User: The target is a bacterial VapC family toxin from a type II toxin-antitoxin system.

Target sequence: MSNELLVDTNILVYAIDEDSQFYATSRSVLQKKDKTLFTTSKNITEFLTVMTRSSGYGLSTETALNLLQKLIQQLEIIYPTPDSLATFLELVASYQPSGLKLHDFEIISIALANGICDIATFNQKDFQTITEITLFEL

Starting nanobody, numbered sequentially like the target: QVQLVESGGGLVQPGGRLRLSCAASGFTGDIIYMQWYRQSPGTERELVAAIYRLNGRTDYGDSVKGRFTISRDNAKTTVYLEMNSLKPEDTATYYCSAGVIYEEYWGRGTQVTVSS

Computed backbone of the complex, before any changes:
């Protein structure tokens, strides 16, 4: 078991929503002291999209940025690289995802290129067949 | 599986009142917003009212502000639109919308007709 954990967007979203049924679990993930926590720049964009769009939380950009700033104090941010693109294309060829599921594979490729294979997400059904990763128990 | 079921539409005279309801079922995640849109003949669809999970914040379209009120039940699975001081220009099909992270759903709509 690696001490490095990638935190998916839905964990970040539920961690700021005290009324969510997933709030307590998401806060617990972010408070793990035995893990180094990561998220990707793509997850940051997704978080801000969910926070600000009218078909989401409908917050102002300034409010969304303030919430993000508090969350990222606990996280290390990782980025796409040429290596992650190569990994992404290999995963796409192997699993043949379509449409919006490709975004999940991009996130996974960035994690794998950084040596991170342990993923915290509520989207376990879409990820459970991917043998290159381990799903963190929520 | 996911359903949004609107009710409460109908024919009403100018100055009248209606209450629309939209019941959500079949969602596996938390509903993060519930909204009412309308589309009247010859116009574009417009936001009427929105209620958000975070802090129960609400928004209204300019043309209905002060006349309409959005609210929801404690379970946050039913949204209401209280429509007061109705005008002929409020005649439209009213649509309920609700979503979770990344997925948006729509009801089939309910007709509101305001005429003398």
């Amino acid at each position: 078991m690696s001490n490095e954990l990638l935190v998916d967007t839905n964990i970040l979203v539920y961690a700021i929503d005290e009324d969510s049924q997933f709030y307590a679990t998401s806060r617990s993930v972010l408070q793990k002291k035995d893990k180094t926590l990561f998220t990707t720049s793509k997850n940051i964009t997704e978080f801000l999209t969910v926070m600000t769009r009218s078909s989401g939380y409908g917050l102002s950009t300034e409010t969304a940025l303030n919430l993000l700033q508090k969350l990222i104090q606990q996280l290390e941010i990782i980025y796409p690289t040429p290596d992650s693109l190569a990994t992404f294309l290999e995963l796409v060829a192997s699993y043949q995802p379509s449409g919006l599921k490709l975004h999940d594979f991009e996130i996974i490729s960035i994690a794998l290129a950084n040596g991170i294979c342990d993923i915290a997400t509520f989207n376990q059904k879409d990820f459970q067949t991917i043998t290159e990763i381990t799903l963190f128990e929520l | 599986q996911v359903q949004l079921v609107e009710s409460g539409g109908g024919l009403v005279q100018p100055g009248g009142r209606l209450r629309l309801s939209c019941a959500a079922s079949g969602f596996t995640g938390d509903i993060i917003y519930m909204q009412w849109y309308r589309q009247s003949p010859g116009t574009e669809r417009e936001l009427v009212a929105a209620i958000y999970r975070l802090n129960g914040r609400t928004d209204y379209g300019d043309s209905v502000k002060g006349r309409f009120t959005i609210s929801r039940d404690n379970a946050k699975t039913t949204v209401y639109l209280e429509m007061n001081s109705l005008k002929p220009e409020d005649t439209a099909t009213y649509y309920c919308s609700a979503g979770v992270i990344y997925e948006e759903y729509w009801g089939r709509g309910t007709q509101v007709t305001v005429s003398s």

Expert: Every structure described here, and every gain, loss or lack of change in binding, is a computational estimate rather than a measurement.

User: What happens with alanine in place of the nanobody's Tyr33, in CDR1?

Expert: Predicted binding is much stronger, and this mutant becomes the parent sequence. Tyrosine lies against the target's Ser55 and Gly56, while alanine touches only Ser55. Elsewhere, binder Asp30 gains contact with target Tyr14, binder Leu54 trades target Leu59 for Asp17, and the backbone of binder Asn55 hydrogen-bonds to target Asp19. Binder Arg53 loses its salt bridge to Asp17 and its bond to the Asp19 backbone. Removing the bulky ring may let the nanobody settle more favorably.

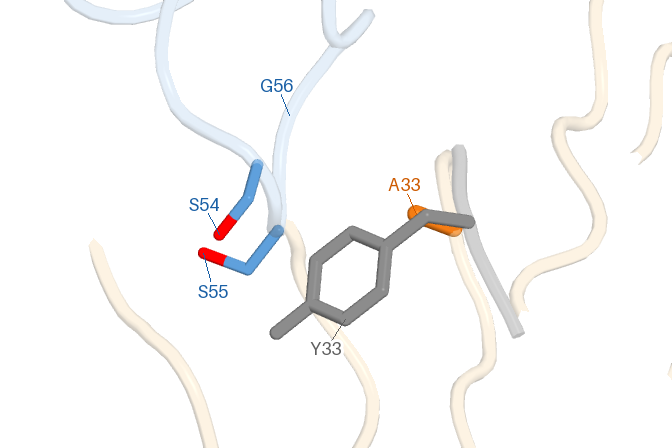
Alanine in place of Tyr33 near target Ser54, Ser55 and Gly56, with the old side chain gray, the new one orange and target residues blue. Dashes in these pictures mark polar contacts in a single prediction; the text counts only contacts that most of the models share.

User: And glutamine in place of Tyr52, in CDR2?

Expert: Predicted binding is about the same, so the parent sequence stays. Tyrosine hydrogen-bonds to the backbone of target Ser54 and rests along Gly56, Tyr57 and Gly58. Glutamine retains only the Tyr57 contact, while binder Arg53 regains its bond to the target's Asp19 backbone. The aromatic ring appears dispensable.

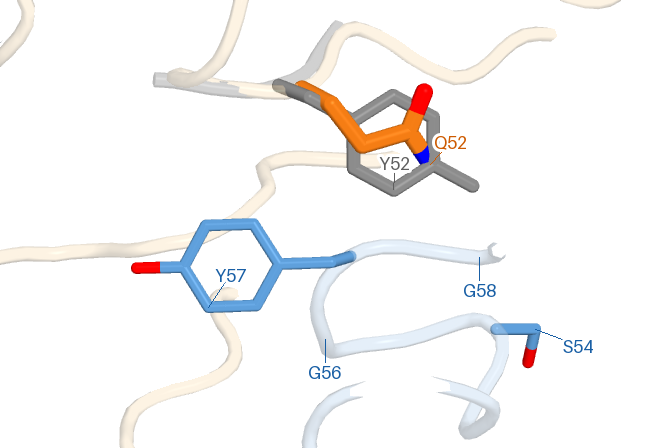
Glutamine in place of Tyr52, beside target Ser54, Gly56, Tyr57 and Gly58.

User: What about serine in place of Gly29, in CDR1?

Expert: There is no real change in predicted binding, and glycine stays. It only grazes target Tyr14 and Phe22, and serine just brushes Tyr14, so this position seems peripheral.

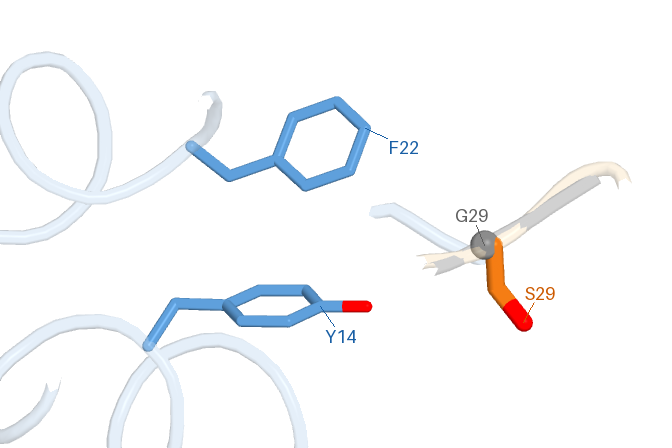
Serine in place of Gly29, near target Tyr14 and Phe22.

User: Suppose proline goes in place of both Ala33 in CDR1 and Tyr102 in CDR3?

Expert: Predicted binding is much weaker, with no reliable placement of the nanobody, and the mutant is dropped. In the parent sequence, Ala33 touches target Ser55, while Tyr102 meets Thr9 and hydrogen-bonds to Asn10. Proline restricts the backbone and lacks an amide hydrogen, so it could distort either loop, but neither mutation can be blamed individually.

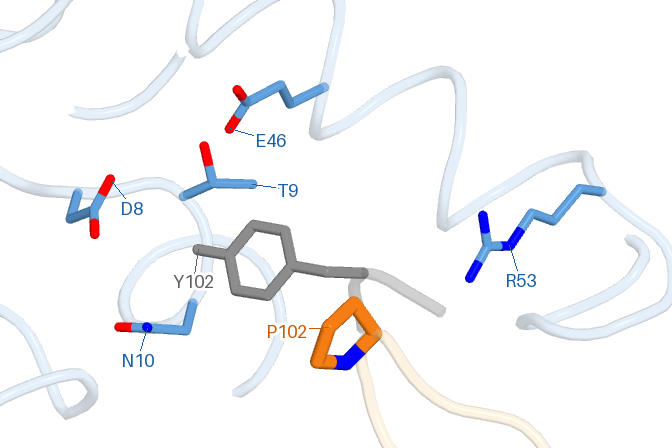
Proline in place of Tyr102, with target Asp8, Thr9, Asn10, Glu46 and Arg53.

User: How about valine in place of Ile32 in CDR1, with asparagine in place of Gly99 in CDR3?

Expert: This pair makes predicted binding much weaker and is discarded. The modelled complex is too uncertain for new contacts to be read. Ile32 normally leans on target Gly56 and Tyr57, and Gly99 lies at the edge of contact with target Arg53 and Ser55. Valine could shorten a useful contact, or asparagine could crowd the loop.

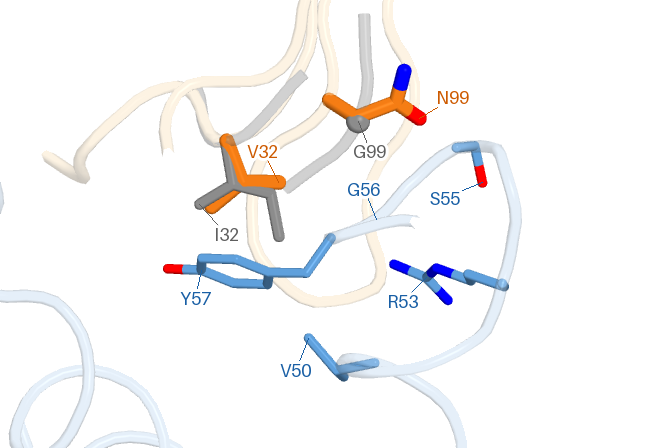
Valine in place of Ile32 and asparagine in place of Gly99, with target Val50, Arg53, Ser55, Gly56 and Tyr57.

User: What does leucine in place of Gly99 do alone?

Expert: Again predicted binding is much weaker, without a trustworthy bound arrangement, so glycine remains. Its faint contacts with target Arg53 and Ser55 do not explain such a loss. There may be no room for a larger side chain, or CDR3 may need a backbone shape that glycine allows. Either would also fit the asparagine mutant.

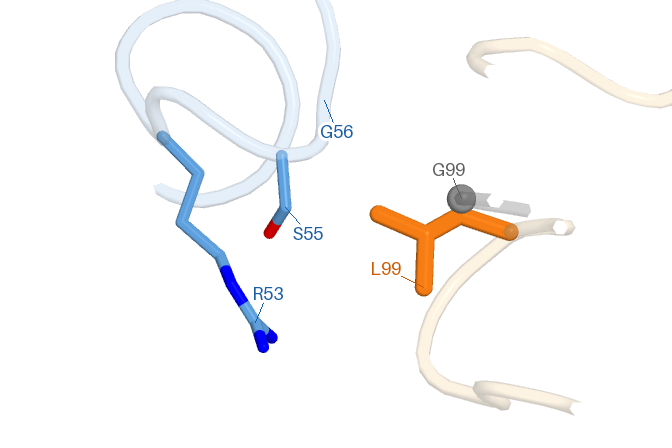
Leucine in place of Gly99, near target Arg53, Ser55 and Gly56.

User: And arginine in place of Tyr52?

Expert: Predicted binding is stronger, making this the new parent sequence. Arginine preserves the hydrogen bond to the target's Ser54 backbone and the contact with Tyr57, and adds a bond to the Gly56 backbone. Binder Gln35 also gains a bond to Ser54. A long side chain tipped with hydrogen-bond donors probably suits the exposed carbonyls of this target loop.

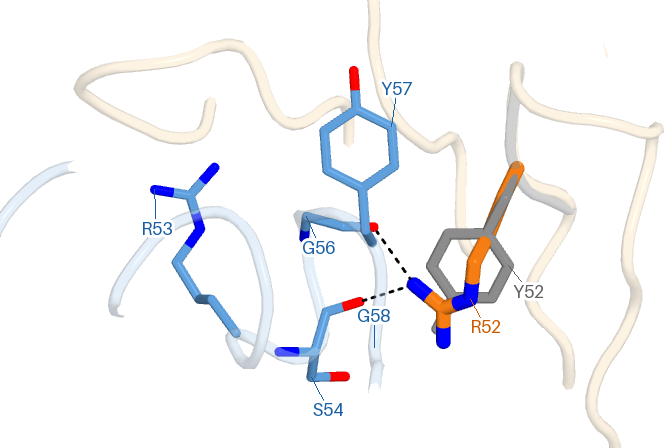
Arginine in place of Tyr52, alongside target Arg53, Ser54, Gly56, Tyr57 and Gly58.

User: What about valine in place of Ile101, in CDR3?

Expert: Predicted binding holds level, and isoleucine is retained. Both residues nestle against Asn10, Val13 and Tyr14 on a target helix, and both hydrogen-bond through their backbone to target Arg53. Binder Tyr102 picks up a bond to target Asp8. A slightly smaller hydrophobic side chain apparently serves equally well.

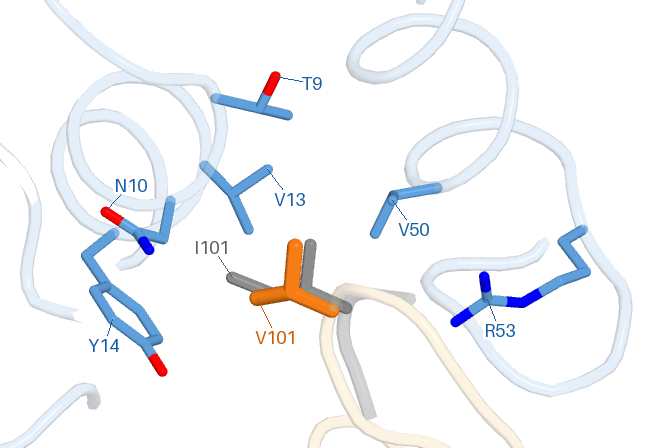
Valine in place of Ile101, with target Thr9, Asn10, Val13, Tyr14, Val50 and Arg53.

User: What if leucine goes in place of Asp30 in CDR1, and tyrosine in place of Arg57 in CDR2?

Expert: The mutant is set aside, as predicted binding is much weaker. Asp30 hydrogen-bonds to target Tyr14, Ser20 and Gln21 and touches Phe22, whereas leucine merely rests against Tyr14 and Ser20. Binder Arg57 bonds to the backbone of target Tyr57 and Gly58, but its replacement finds no lasting contact. Both sites lose polar interactions, so either mutation could be responsible.

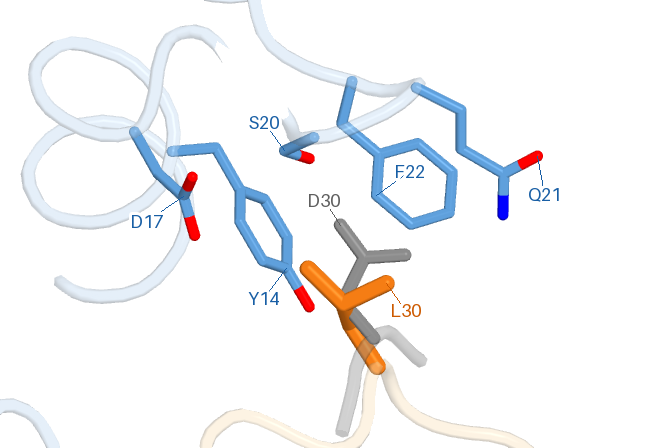
Leucine in place of Asp30, with target Tyr14, Asp17, Ser20, Gln21 and Phe22.

User: And tryptophan in place of Gly29?

Expert: Predicted binding is essentially unchanged, so the parent sequence stands. Where glycine hardly reaches the target, tryptophan spreads across Asn10, Tyr14, Phe122 and Asn123. The contacts do not explain why this brings no benefit, but they show that touching more surface need not improve a design.

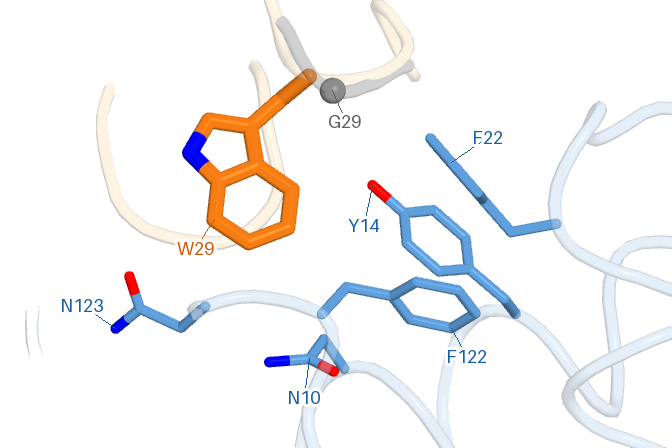
Tryptophan in place of Gly29, among target Asn10, Tyr14, Phe22, Phe122 and Asn123.

User: How about isoleucine in place of Thr28 in CDR1, plus aspartate in place of Val100 in CDR3?

Expert: Together they leave predicted binding about where it is, and neither is kept. Thr28 only skims target Phe22, and isoleucine makes no consistent contact. Position 100 hydrogen-bonds to target Arg53 through its backbone, which aspartate can do just as valine does.

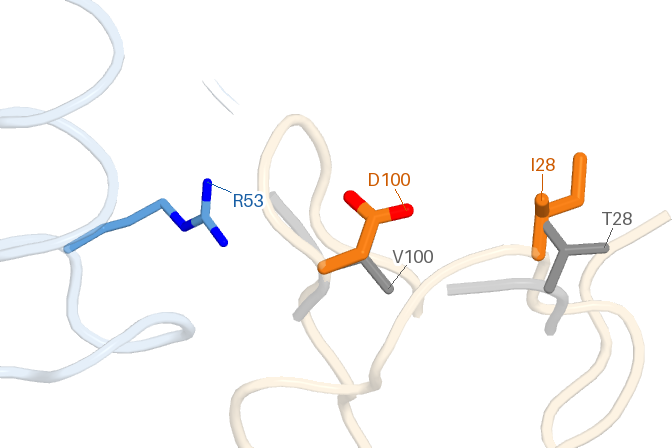
Aspartate in place of Val100 and isoleucine in place of Thr28, with target Arg53.

User: What happens with asparagine in place of Arg52?

Expert: Predicted binding is weaker, so arginine stays. Asparagine still touches target Tyr57 and bonds to the backbone of Gly56 and now Tyr57, but loses Ser54. Binder Gln35 and Tyr37 also lose bonds to Ser54, and binder Asp30 ends up near the like charge of target Asp17. The shorter side chain may draw the interface into a less favorable position.

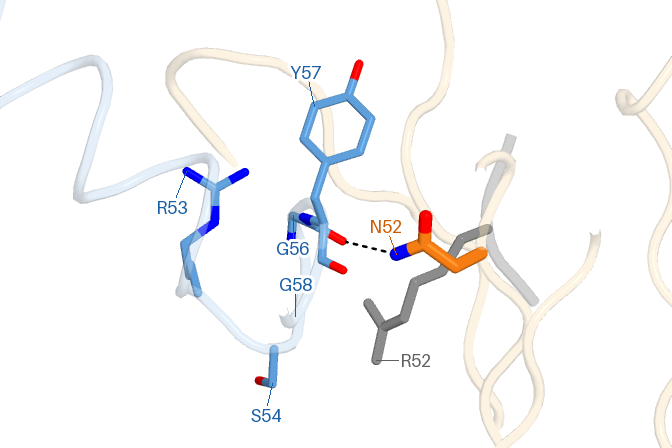
Asparagine in place of Arg52, beside target Arg53, Ser54, Gly56, Tyr57 and Gly58.

User: And threonine in place of Asp30?

Expert: That gives much weaker predicted binding, and aspartate is kept. Threonine still touches target Tyr14 and Ser20 and hydrogen-bonds to Ser20 and Gln21. However, the bonds to Tyr14 and the Gln21 backbone disappear, as does the Phe22 contact, and binder Arg53 leaves target Asp17. A hydroxyl seems unable to sustain the network that the carboxylate supports, which also fits the leucine mutant.

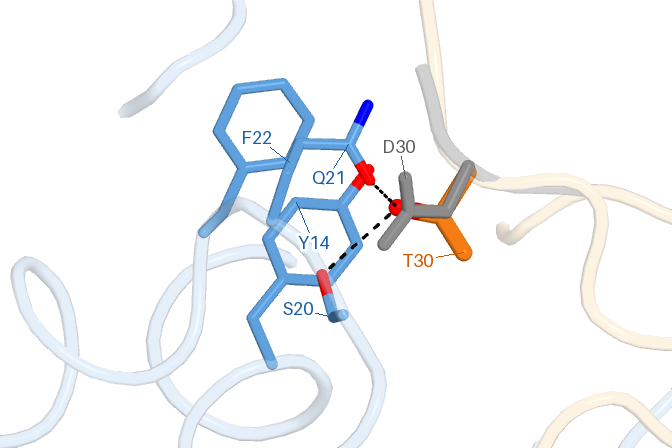
Threonine in place of Asp30, near target Tyr14, Ser20, Gln21 and Phe22.

User: What about serine in place of Arg53 and glycine in place of Asn55, both in CDR2?

Expert: Predicted binding is stronger, and both mutations enter the parent sequence. Arginine lies along target Asp17, Asp19 and Ser20 and bonds to the Asp19 backbone, while serine instead hydrogen-bonds to Asp17. Glycine preserves asparagine's backbone bond to Asp19, and the backbone of binder Leu54 now bonds there too. This comes despite lost bonds from binder Arg57 to target Gly58 and binder Tyr102 to target Asn10. Smaller residues may let CDR2 fit this acidic loop more closely, though the credit belongs to the pair.

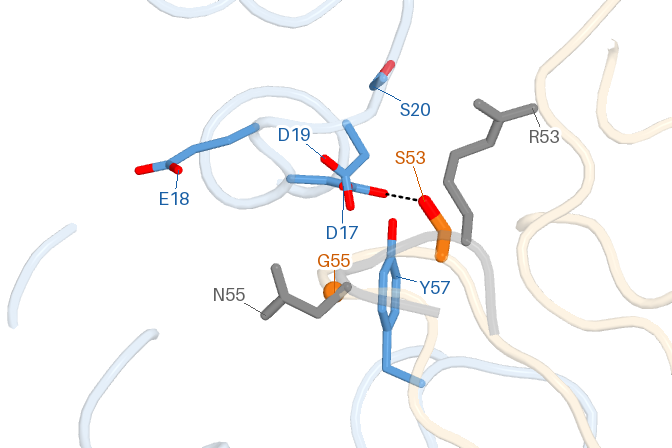
Serine in place of Arg53 and glycine in place of Asn55, with target Asp17, Glu18, Asp19, Ser20 and Tyr57.

User: And glutamine in place of Glu104, in CDR3?

Expert: Predicted binding shows no clear shift, so glutamate remains. Glutamine still lies against target Ser55 but lacks glutamate's hydrogen bond to it, suggesting that neither that bond nor the charge contributes much.

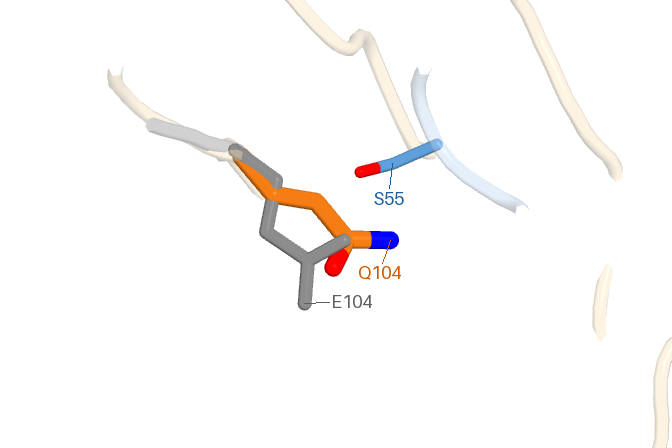
Glutamine in place of Glu104, next to target Ser55.

User: What does threonine in place of Val100 do?

Expert: The effect on predicted binding is neutral, and valine stays. The backbone bond to target Arg53 persists, while binder Tyr102 exchanges contact with target Thr9 for a bond to Asn10. As with aspartate, the side chain here seems to matter little.

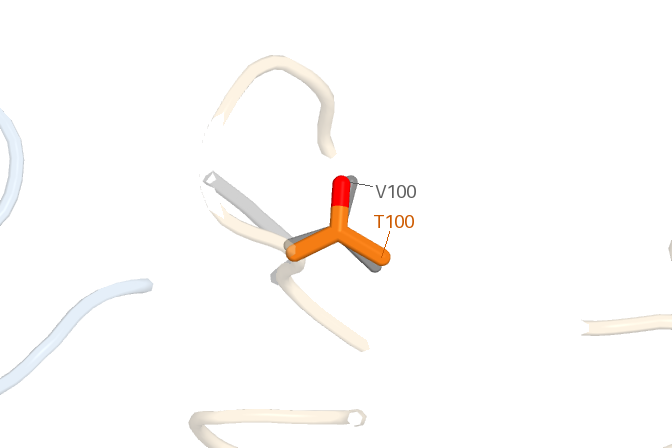
Threonine in place of Val100, with no target residue close enough to be drawn.

User: And glutamate in place of Ile101?

Expert: Predicted binding becomes much weaker, and the mutation is rejected. Glutamate hydrogen-bonds to target Asn10 and Tyr14 but gives up isoleucine's close fit against Val13 and Tyr14. The backbone bonds from binder positions 100 and 101 to target Arg53 vanish, and one forms from Tyr102 instead. Since valine is tolerated, the likely problem is a charge on a patch that prefers a hydrophobic partner.

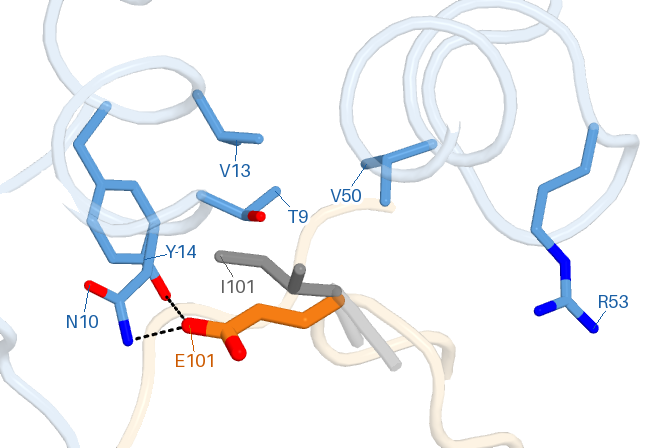
Glutamate in place of Ile101, with target Thr9, Asn10, Val13, Tyr14, Val50 and Arg53.

User: Which design is best overall, and what does this target want from a binder?

Expert: The best carries Ala33, Arg52, Ser53 and Gly55. Its predicted binding is much stronger than the starting nanobody's, and its interface is modelled with confidence.

Its sequence is: QVQLVESGGGLVQPGGRLRLSCAASGFTGDIIAMQWYRQSPGTERELVAAIRSLGGRTDYGDSVKGRFTISRDNAKTTVYLEMNSLKPEDTATYYCSAGVIYEEYWGRGTQVTVSS

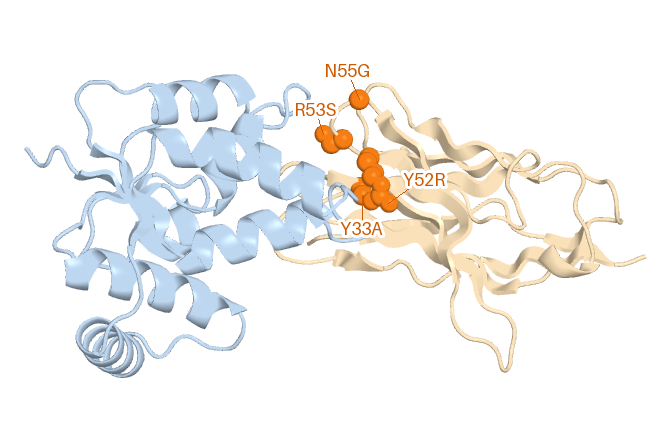
The whole final complex, with the target pale blue, the binder pale orange and side chains that differ from the start as orange spheres.

The predictions favor a binder that engages two target loops and a helix. Against the loop from Ser54 to Gly58, they favor a small residue at binder position 33 and arginine's long hydrogen-bonding side chain at 52, supported by Ile32, Gln35, Tyr37 and Arg57. Against the loop from Asp17 to Phe22, they favor aspartate at binder position 30 and the compact pairing of Ser53 and Gly55 around Leu54. The helical patch of target Asn10, Val13 and Tyr14 suits a branched hydrophobic residue, isoleucine or valine, at binder position 101, with glycine preserved at 99.

Binder positions 28, 29, 100 and 104 tolerate the mutations tried, without predicted gain. The predictions argue against larger residues at 99, a negative charge at 101, replacing Asp30, shortening Arg52 to asparagine, and placing prolines at 33 and 102 together.